Changing a minibinder against endoribonuclease YbeY

The target was endoribonuclease YbeY from Alphaproteobacteria.

Target sequence: MADMNVPDVDILVESPLWERVPQARATVLRAVAAVAADRDAGAKLRHGDEMGVTFTDDAAIAALNGRWRGKDGPTNVLSFPAPPPPSSEIPHFLGDIVLAFETLEREANSEGKAVEQHLAHLVVHSFLHLLGHDHEEDEEASRMETLETGILATIGIADPY

Starting binder: MYRYIRLRVRGPLPVAIDRLSKLLSSPAPVSDEKRRRRRLLFDYFSRIVASGKYVGDIYITER

In silico complex, binder last:
Amino acid sequence: MADMNVPDVDILVESPLWERVPQARATVLRAVAAVAADRDAGAKLRHGDEMGVTFTDDAAIAALNGRWRGKDGPTNVLSFPAPPPPSSEIPHFLGDIVLAFETLEREANSEGKAVEQHLAHLVVHSFLHLLGHDHEEDEEASRMETLETGILATIGIADPY
Amino acid sequence: MYRYIRLRVRGPLPVAIDRLSKLLSSPAPVSDEKRRRRRLLFDYFSRIVASGKYVGDIYITER
Repeated sequence: MADMNVPDVDILVESPLWERVPQARATVLRAVAAVAADRDAGAKLRHGDEMGVTFTDDAAIAALNGRWRGKDGPTNVLSFPAPPPPSSEIPHFLGDIVLAFETLEREANSEGKAVEQHLAHLVVHSFLHLLGHDHEEDEEASRMETLETGILATIGIADPY
Repeated sequence: MYRYIRLRVRGPLPVAIDRLSKLLSSPAPVSDEKRRRRRLLFDYFSRIVASGKYVGDIYITER
């Protein structure tokens, strides 16, 4: 098959802790491609889409979380959807995903799964948010979880729910 | 396990600007086209943030 509209993922590594996961970039790229290949999730993607991913740590993400939420402490992932560009001259940028190593590692360990599997799950989930999926209501949450589970299965990752 | 909180905030683009700035300053080789696209996005988002008028969404994950 011809390539799907897979976004160009622009990655920034802010924390050396991510050296402990040598496959992190590959895992992110595989997760993004899996979402893009899904008929429903990938339907809005266009050629030339871009997105950003930042590999950071608990301290940095806590500062970000505190800036807008006013809540202390880290979280595993933050997602920042971008506004649609006003013209075709500006690249179509979907948004940024920011991932904190220590929280991600603790969660993976507590669930008995590999860090790479947990990373893939968080990337799938966060990318769906950049694409406009939501789960504020129970019905929407169920649809999103079903979508996530199906996508993760295509890359060999067990149902996280 | 995951709950998301959607926040509507003023100027939620600093993450993109910071990332683009750091990548534009990096000595790592990239194609001229990739550098141009990074510059375009950086300049555009910087103008939006500087305007002080943009309100956007942030998704925050909670356990």

All structures and outcomes here are computed predictions, unverified by measurement.

Trial 1. Predicted binding after K34R was, tentatively, unchanged. In the binder's second helix, arginine kept lysine's salt bridges to target D8 and D10 and added packing against D10. Either positive side chain seemed to suit this acidic patch, and lysine stayed.

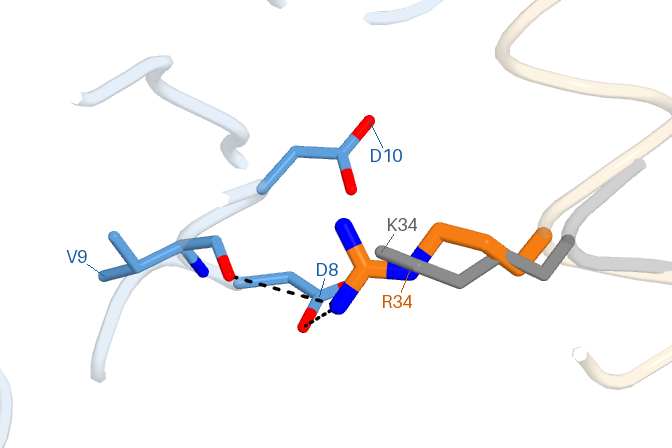
K34R beside target D8 and D10, with the old side chain gray, the new one orange and target residues blue. Throughout, dashed lines are the polar contacts of just the one model drawn; the description keeps to bonds found in a majority of the models.

Trial 2. P12S was worth a look, because it did not move predicted binding. At the start of the binder's first helix, proline and serine alike only grazed target W68 and F80, which may explain the tolerance. The change was not kept.

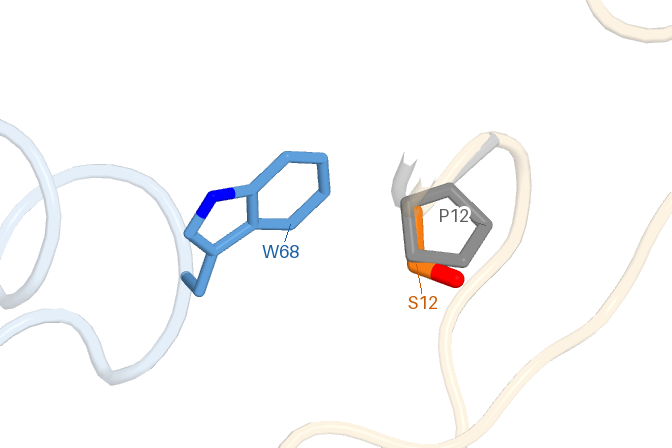
P12S beside target W68.

Trial 3. Versus the best design so far, K22Q was predicted to bind about equally well. This first-helix position still rested against target L12, while its salt bridge to target E14 became a hydrogen bond. A neutral polar partner apparently sufficed, but lysine remained.

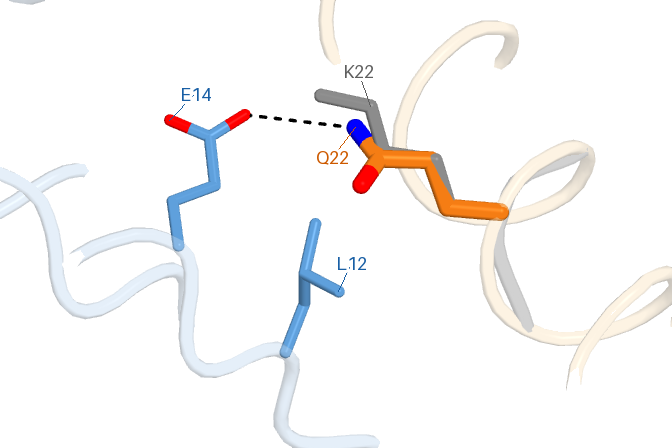
K22Q with target L12 and E14.

Trial 4. L7I was likely neutral for modelled binding. Leucine in the binder's first strand touched target W68 and R69, whereas isoleucine, which branches nearer the backbone, touched only R69. That W68 contact seemed dispensable, and the change was not adopted.

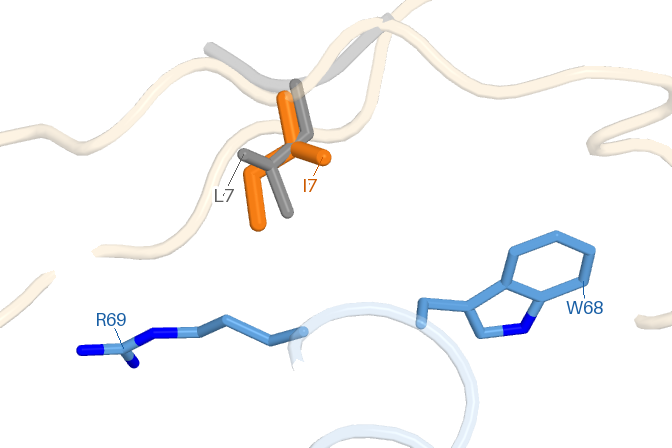
L7I with target W68 and R69.

Trial 5. Predicted affinity for the Y4R variant stayed about the same. The first-strand tyrosine lay against target H125, H129 and H135. Arginine lost H125 but kept the other two and added a backbone hydrogen bond to H135, perhaps an even trade. Tyrosine stayed.

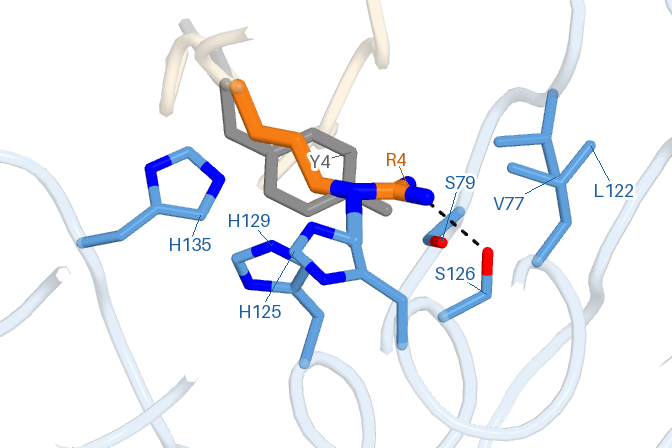
Y4R near target H125, H129 and H135.

Trial 6. R38W was expected to strengthen the complex. In the second helix, a salt bridge to target D10 gave way to a hydrogen bond and packing with that residue. Tryptophan's broad ring can cover surface while donating a hydrogen bond, which may have outweighed the lost charge pairing, including binder R19's bridge to D10. The change was carried forward.

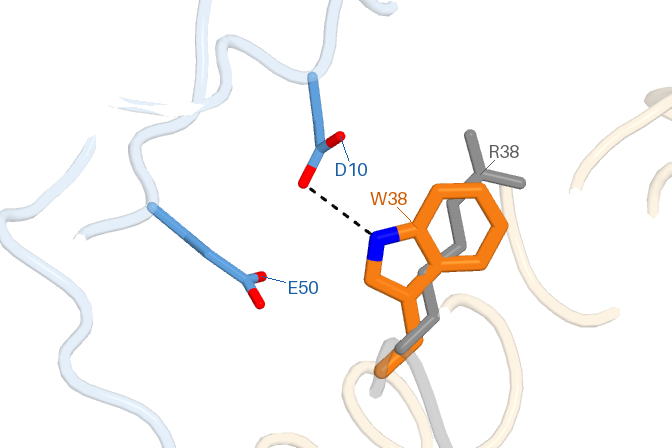
R38W with target D10 and E50.

Trial 7. Computed binding after R63K appeared unchanged. The binder's terminal arginine had leaned on target E107, while lysine merely brushed target E111. That packing probably contributed little, and arginine was retained.

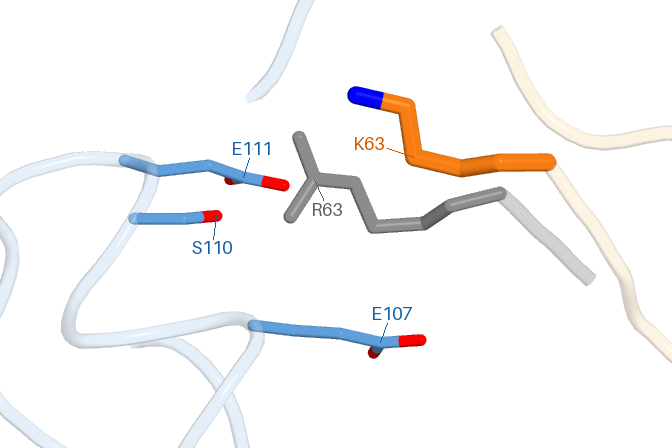
R63K near target E107, S110 and E111.

Trial 8. Combining P14K, I58K and R63E was instructive, because it impaired predicted binding. Binder K14 kept proline's contact with target W68 but lost R67. In the second strand, K58 gave up isoleucine's packing on target W68 and F80. Binder E63 left target E107 for N76, H125 and H135, and the pose shifted. Losing a hydrophobic partner for two aromatic rings was a plausible cost, though no change was isolated. None was kept.

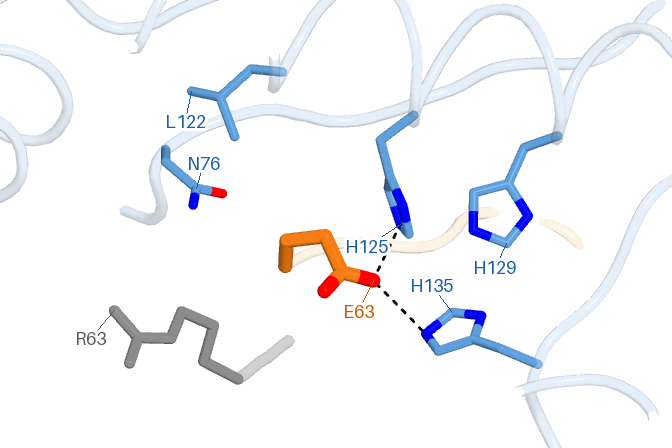
R63E near target N76, H125 and H135, with the old binder laid onto the new pose.

Trial 9. Versus the best design so far, P14L was predicted to bind better. Proline in the first helix had packed against target R67 and W68, yet leucine only skimmed R67. Nearby, binder R10 gained a backbone hydrogen bond to target W68. The side-chain contacts did not explain the gain, although removing proline may have let the backbone settle more favorably. Leucine was carried forward.

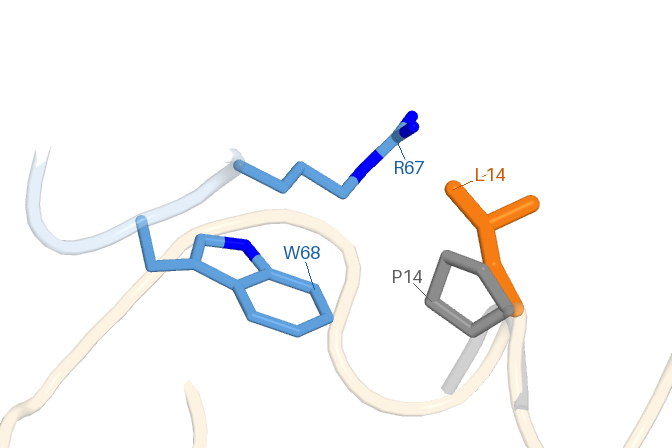
P14L with target R67 and W68.

Trial 10. Together, G11I, R37Y and Y59S were likely very detrimental to modelled binding. Binder I11, in a loop, gained packing on target W68 and F80, but binder Y37 lost arginine's salt bridge to target E50. In the second strand, S59 kept target P81 while losing tyrosine's contact with H129 and the backbone hydrogen bond to S79. The pose shifted. Disrupted strand pairing and the lost charge may both have mattered, and the set was dropped.

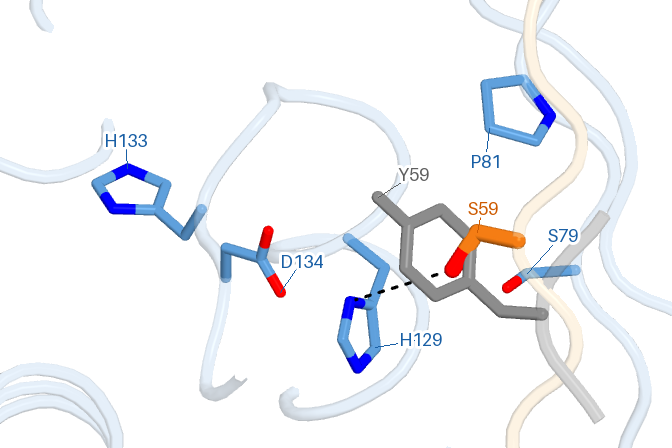
Y59S near target S79, P81 and H129.

Trial 11. Predicted affinity for the variant with P12L, K34Y and R37V went down sharply. It could not be placed reliably on the target, so its contacts were unknown. Binder P12 had made little contact, whereas K34 had formed salt bridges to target D8 and D10, and binder R37 to target E50. Removing both positive charges was a possible cause, inseparable here from P12L. All three changes were discarded.

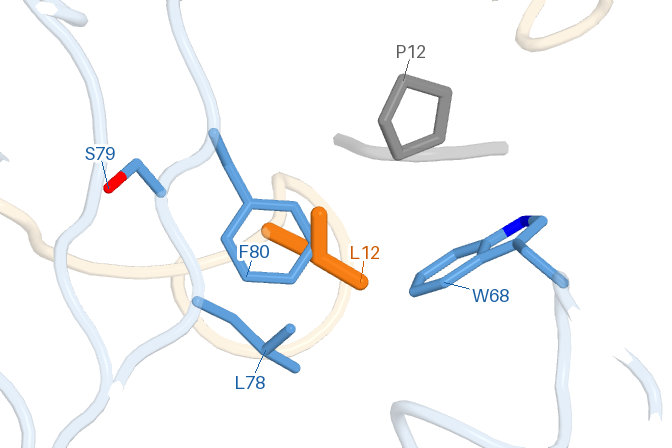
P12L near target W68 and F80, with the variant laid onto the earlier design's pose.

Trial 12. A16S, P27G and D32R together were expected to strengthen the complex. In the first helix, serine preserved alanine's packing on target F93 and added a hydrogen bond to target D96. Binder positions 27, in a loop, and 32, in the second helix, had no lasting target contact before or after. The small hydroxyl offered the most direct explanation, but the other changes could have acted through shape or charge. All three were carried forward.

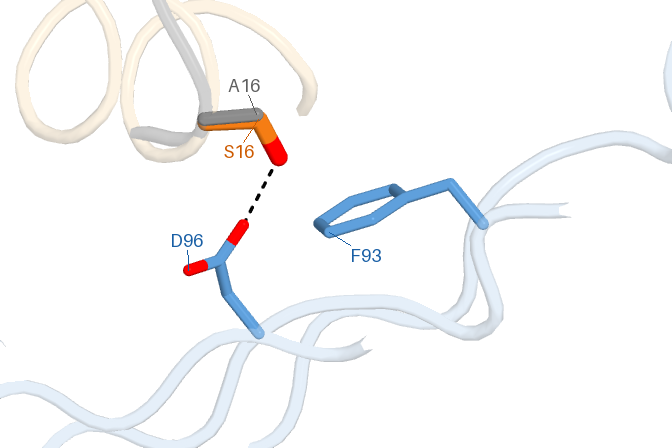
A16S with target F93 and D96.

Trial 13. Predicted binding after S16W appeared greatly reduced. Tryptophan touched target F80, P81, A82, P83 and F93, but gave up serine's hydrogen bond to target D96, and binder V15 lost its D96 contact too. Since alanine and serine both fitted here, the bulky ring probably displaced its neighbors despite touching more of the target. Serine stayed.

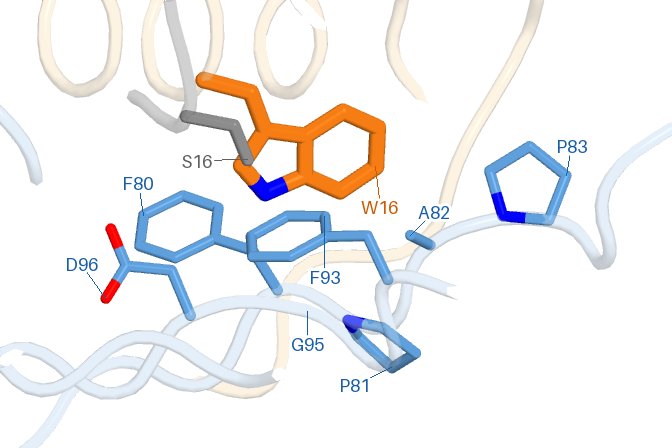
S16W among target F80, P83, F93 and D96.

Trial 14. Y2I was worth a look, because it left predicted binding about level. Tyrosine near the binder's N terminus had hydrogen-bonded to target H118 and packed against H118, H121 and L122. Isoleucine instead met target H121 and H125, with a backbone hydrogen bond to Y161. The two arrangements seemed comparable, and tyrosine remained.

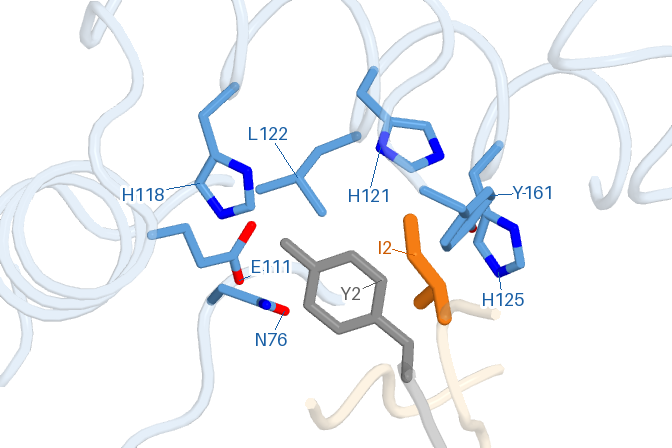
Y2I near target H118, H121, H125 and Y161.

Trial 15. Versus the best design so far, the variant with L14D, T61I and R63N was predicted to bind worse. Binder D14 gained a salt bridge to target R67, while binder N63 traded arginine's bridge to target E111 for packing on E107. Binder I61 added contacts with target N76 and H125 but lost backbone pairing with V77. Binder R10's backbone bond to target W68 also disappeared. The lost backbone bonds may have outweighed the gains, though no single change could be blamed. None was kept.

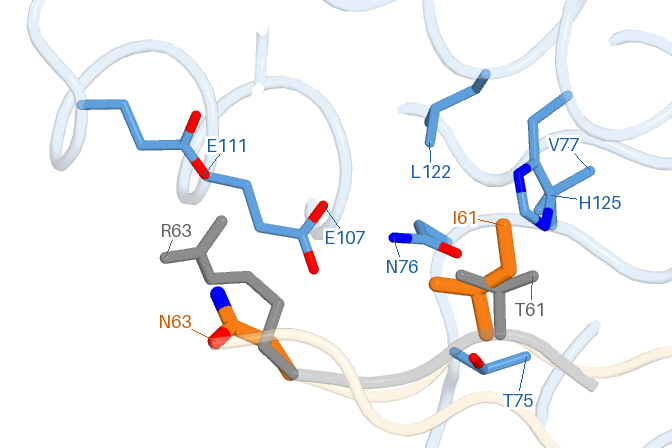
T61I and R63N near target N76, V77, E107 and E111.

Trial 16. V15Y was likely highly detrimental to computed binding. Valine in the first helix sat against target W68, F80 and D96. Tyrosine lost W68, reached target L64 and V98, and hydrogen-bonded to T54. Meanwhile, binder S16 lost target F93 and binder R19 lost target G52, suggesting that the larger ring disturbed the seating of the helix. Valine stayed.

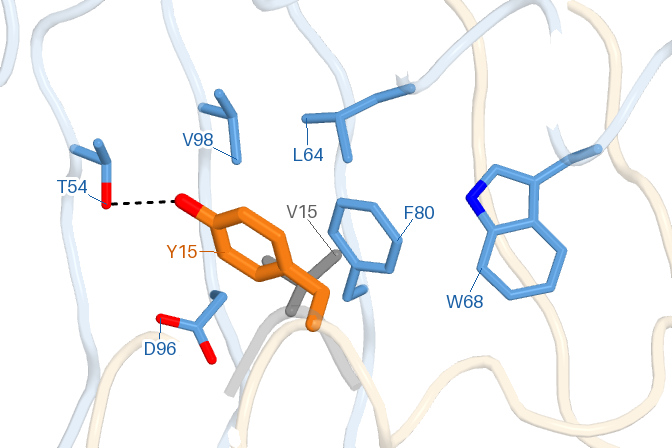
V15Y among target T54, L64, W68, F80, D96 and V98.

Trial 17. Predicted affinity for the Y44W variant stayed about the same. In the second helix, tryptophan retained tyrosine's contacts with target P86 and I90 and spread across P83, P84 and P85. This proline-rich loop seemed to accept either ring without rewarding the extra coverage, so tyrosine remained.

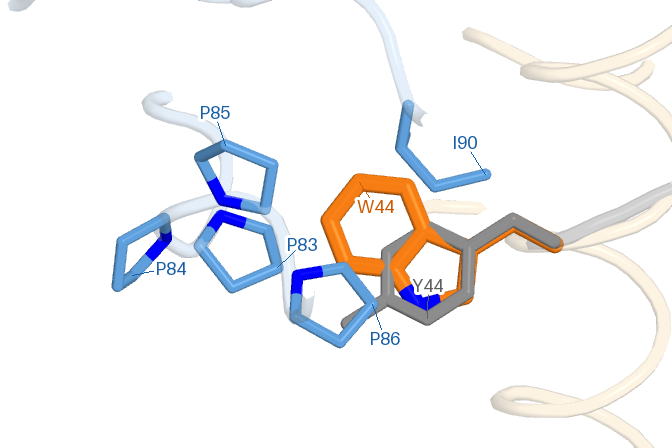
Y44W along target P83 to P86 and I90.

Trial 18. Y59H was expected to leave the complex about as stable. Histidine preserved the second strand's backbone bond to target S79 and its packing on P81 and H129. It lost packing on S79 but added a hydrogen bond to H129. A smaller ring apparently sufficed with strand pairing intact. The change was not adopted.

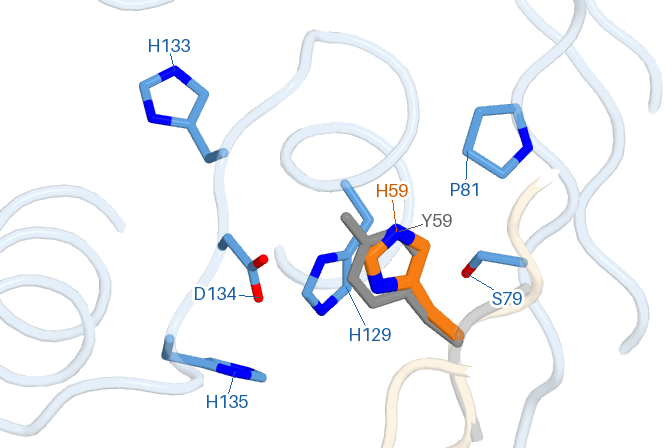
Y59H near target S79, P81 and H129.

The best design overall came from trial 12 and carried P14L, A16S, P27G, D32R and R38W. It was predicted to bind far better than the starting binder, with a confidently modelled interface.

Final binder: MYRYIRLRVRGPLLVSIDRLSKLLSSGAPVSREKRRRWRLLFDYFSRIVASGKYVGDIYITER

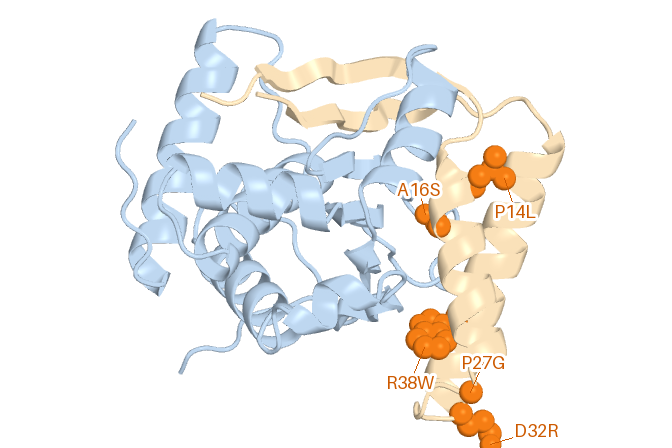
The whole final complex, with the target pale blue, the binder pale orange and side chains that differ from the start as orange spheres.

The predictions favor a binder whose second strand pairs with target S79 and V77 through positions 59 and 61, with tyrosine or histidine at 59 and threonine at 61. Hydrophobic binder residues V15 and I58 cover target W68 and F80. In the first helix, the favored choices are leucine over proline at 14, compact valine at 15, and a small residue at 16, such as serine facing target D96.

In the second helix, they favor positive side chains at 34 and 37 for target D8, D10 and E50, tryptophan at 38 against target D10, and either tyrosine or tryptophan at 44. Binder positions 2, 4, 7, 12, 22 and 63 each tolerated an alternative. The clearest thing to avoid is a large aromatic residue at 15 or 16. Less certainly, because the evidence came from combined changes, the predictions disfavor placing a charge at 58, removing the charges at 34 and 37, or giving up strand pairing for extra side-chain contacts.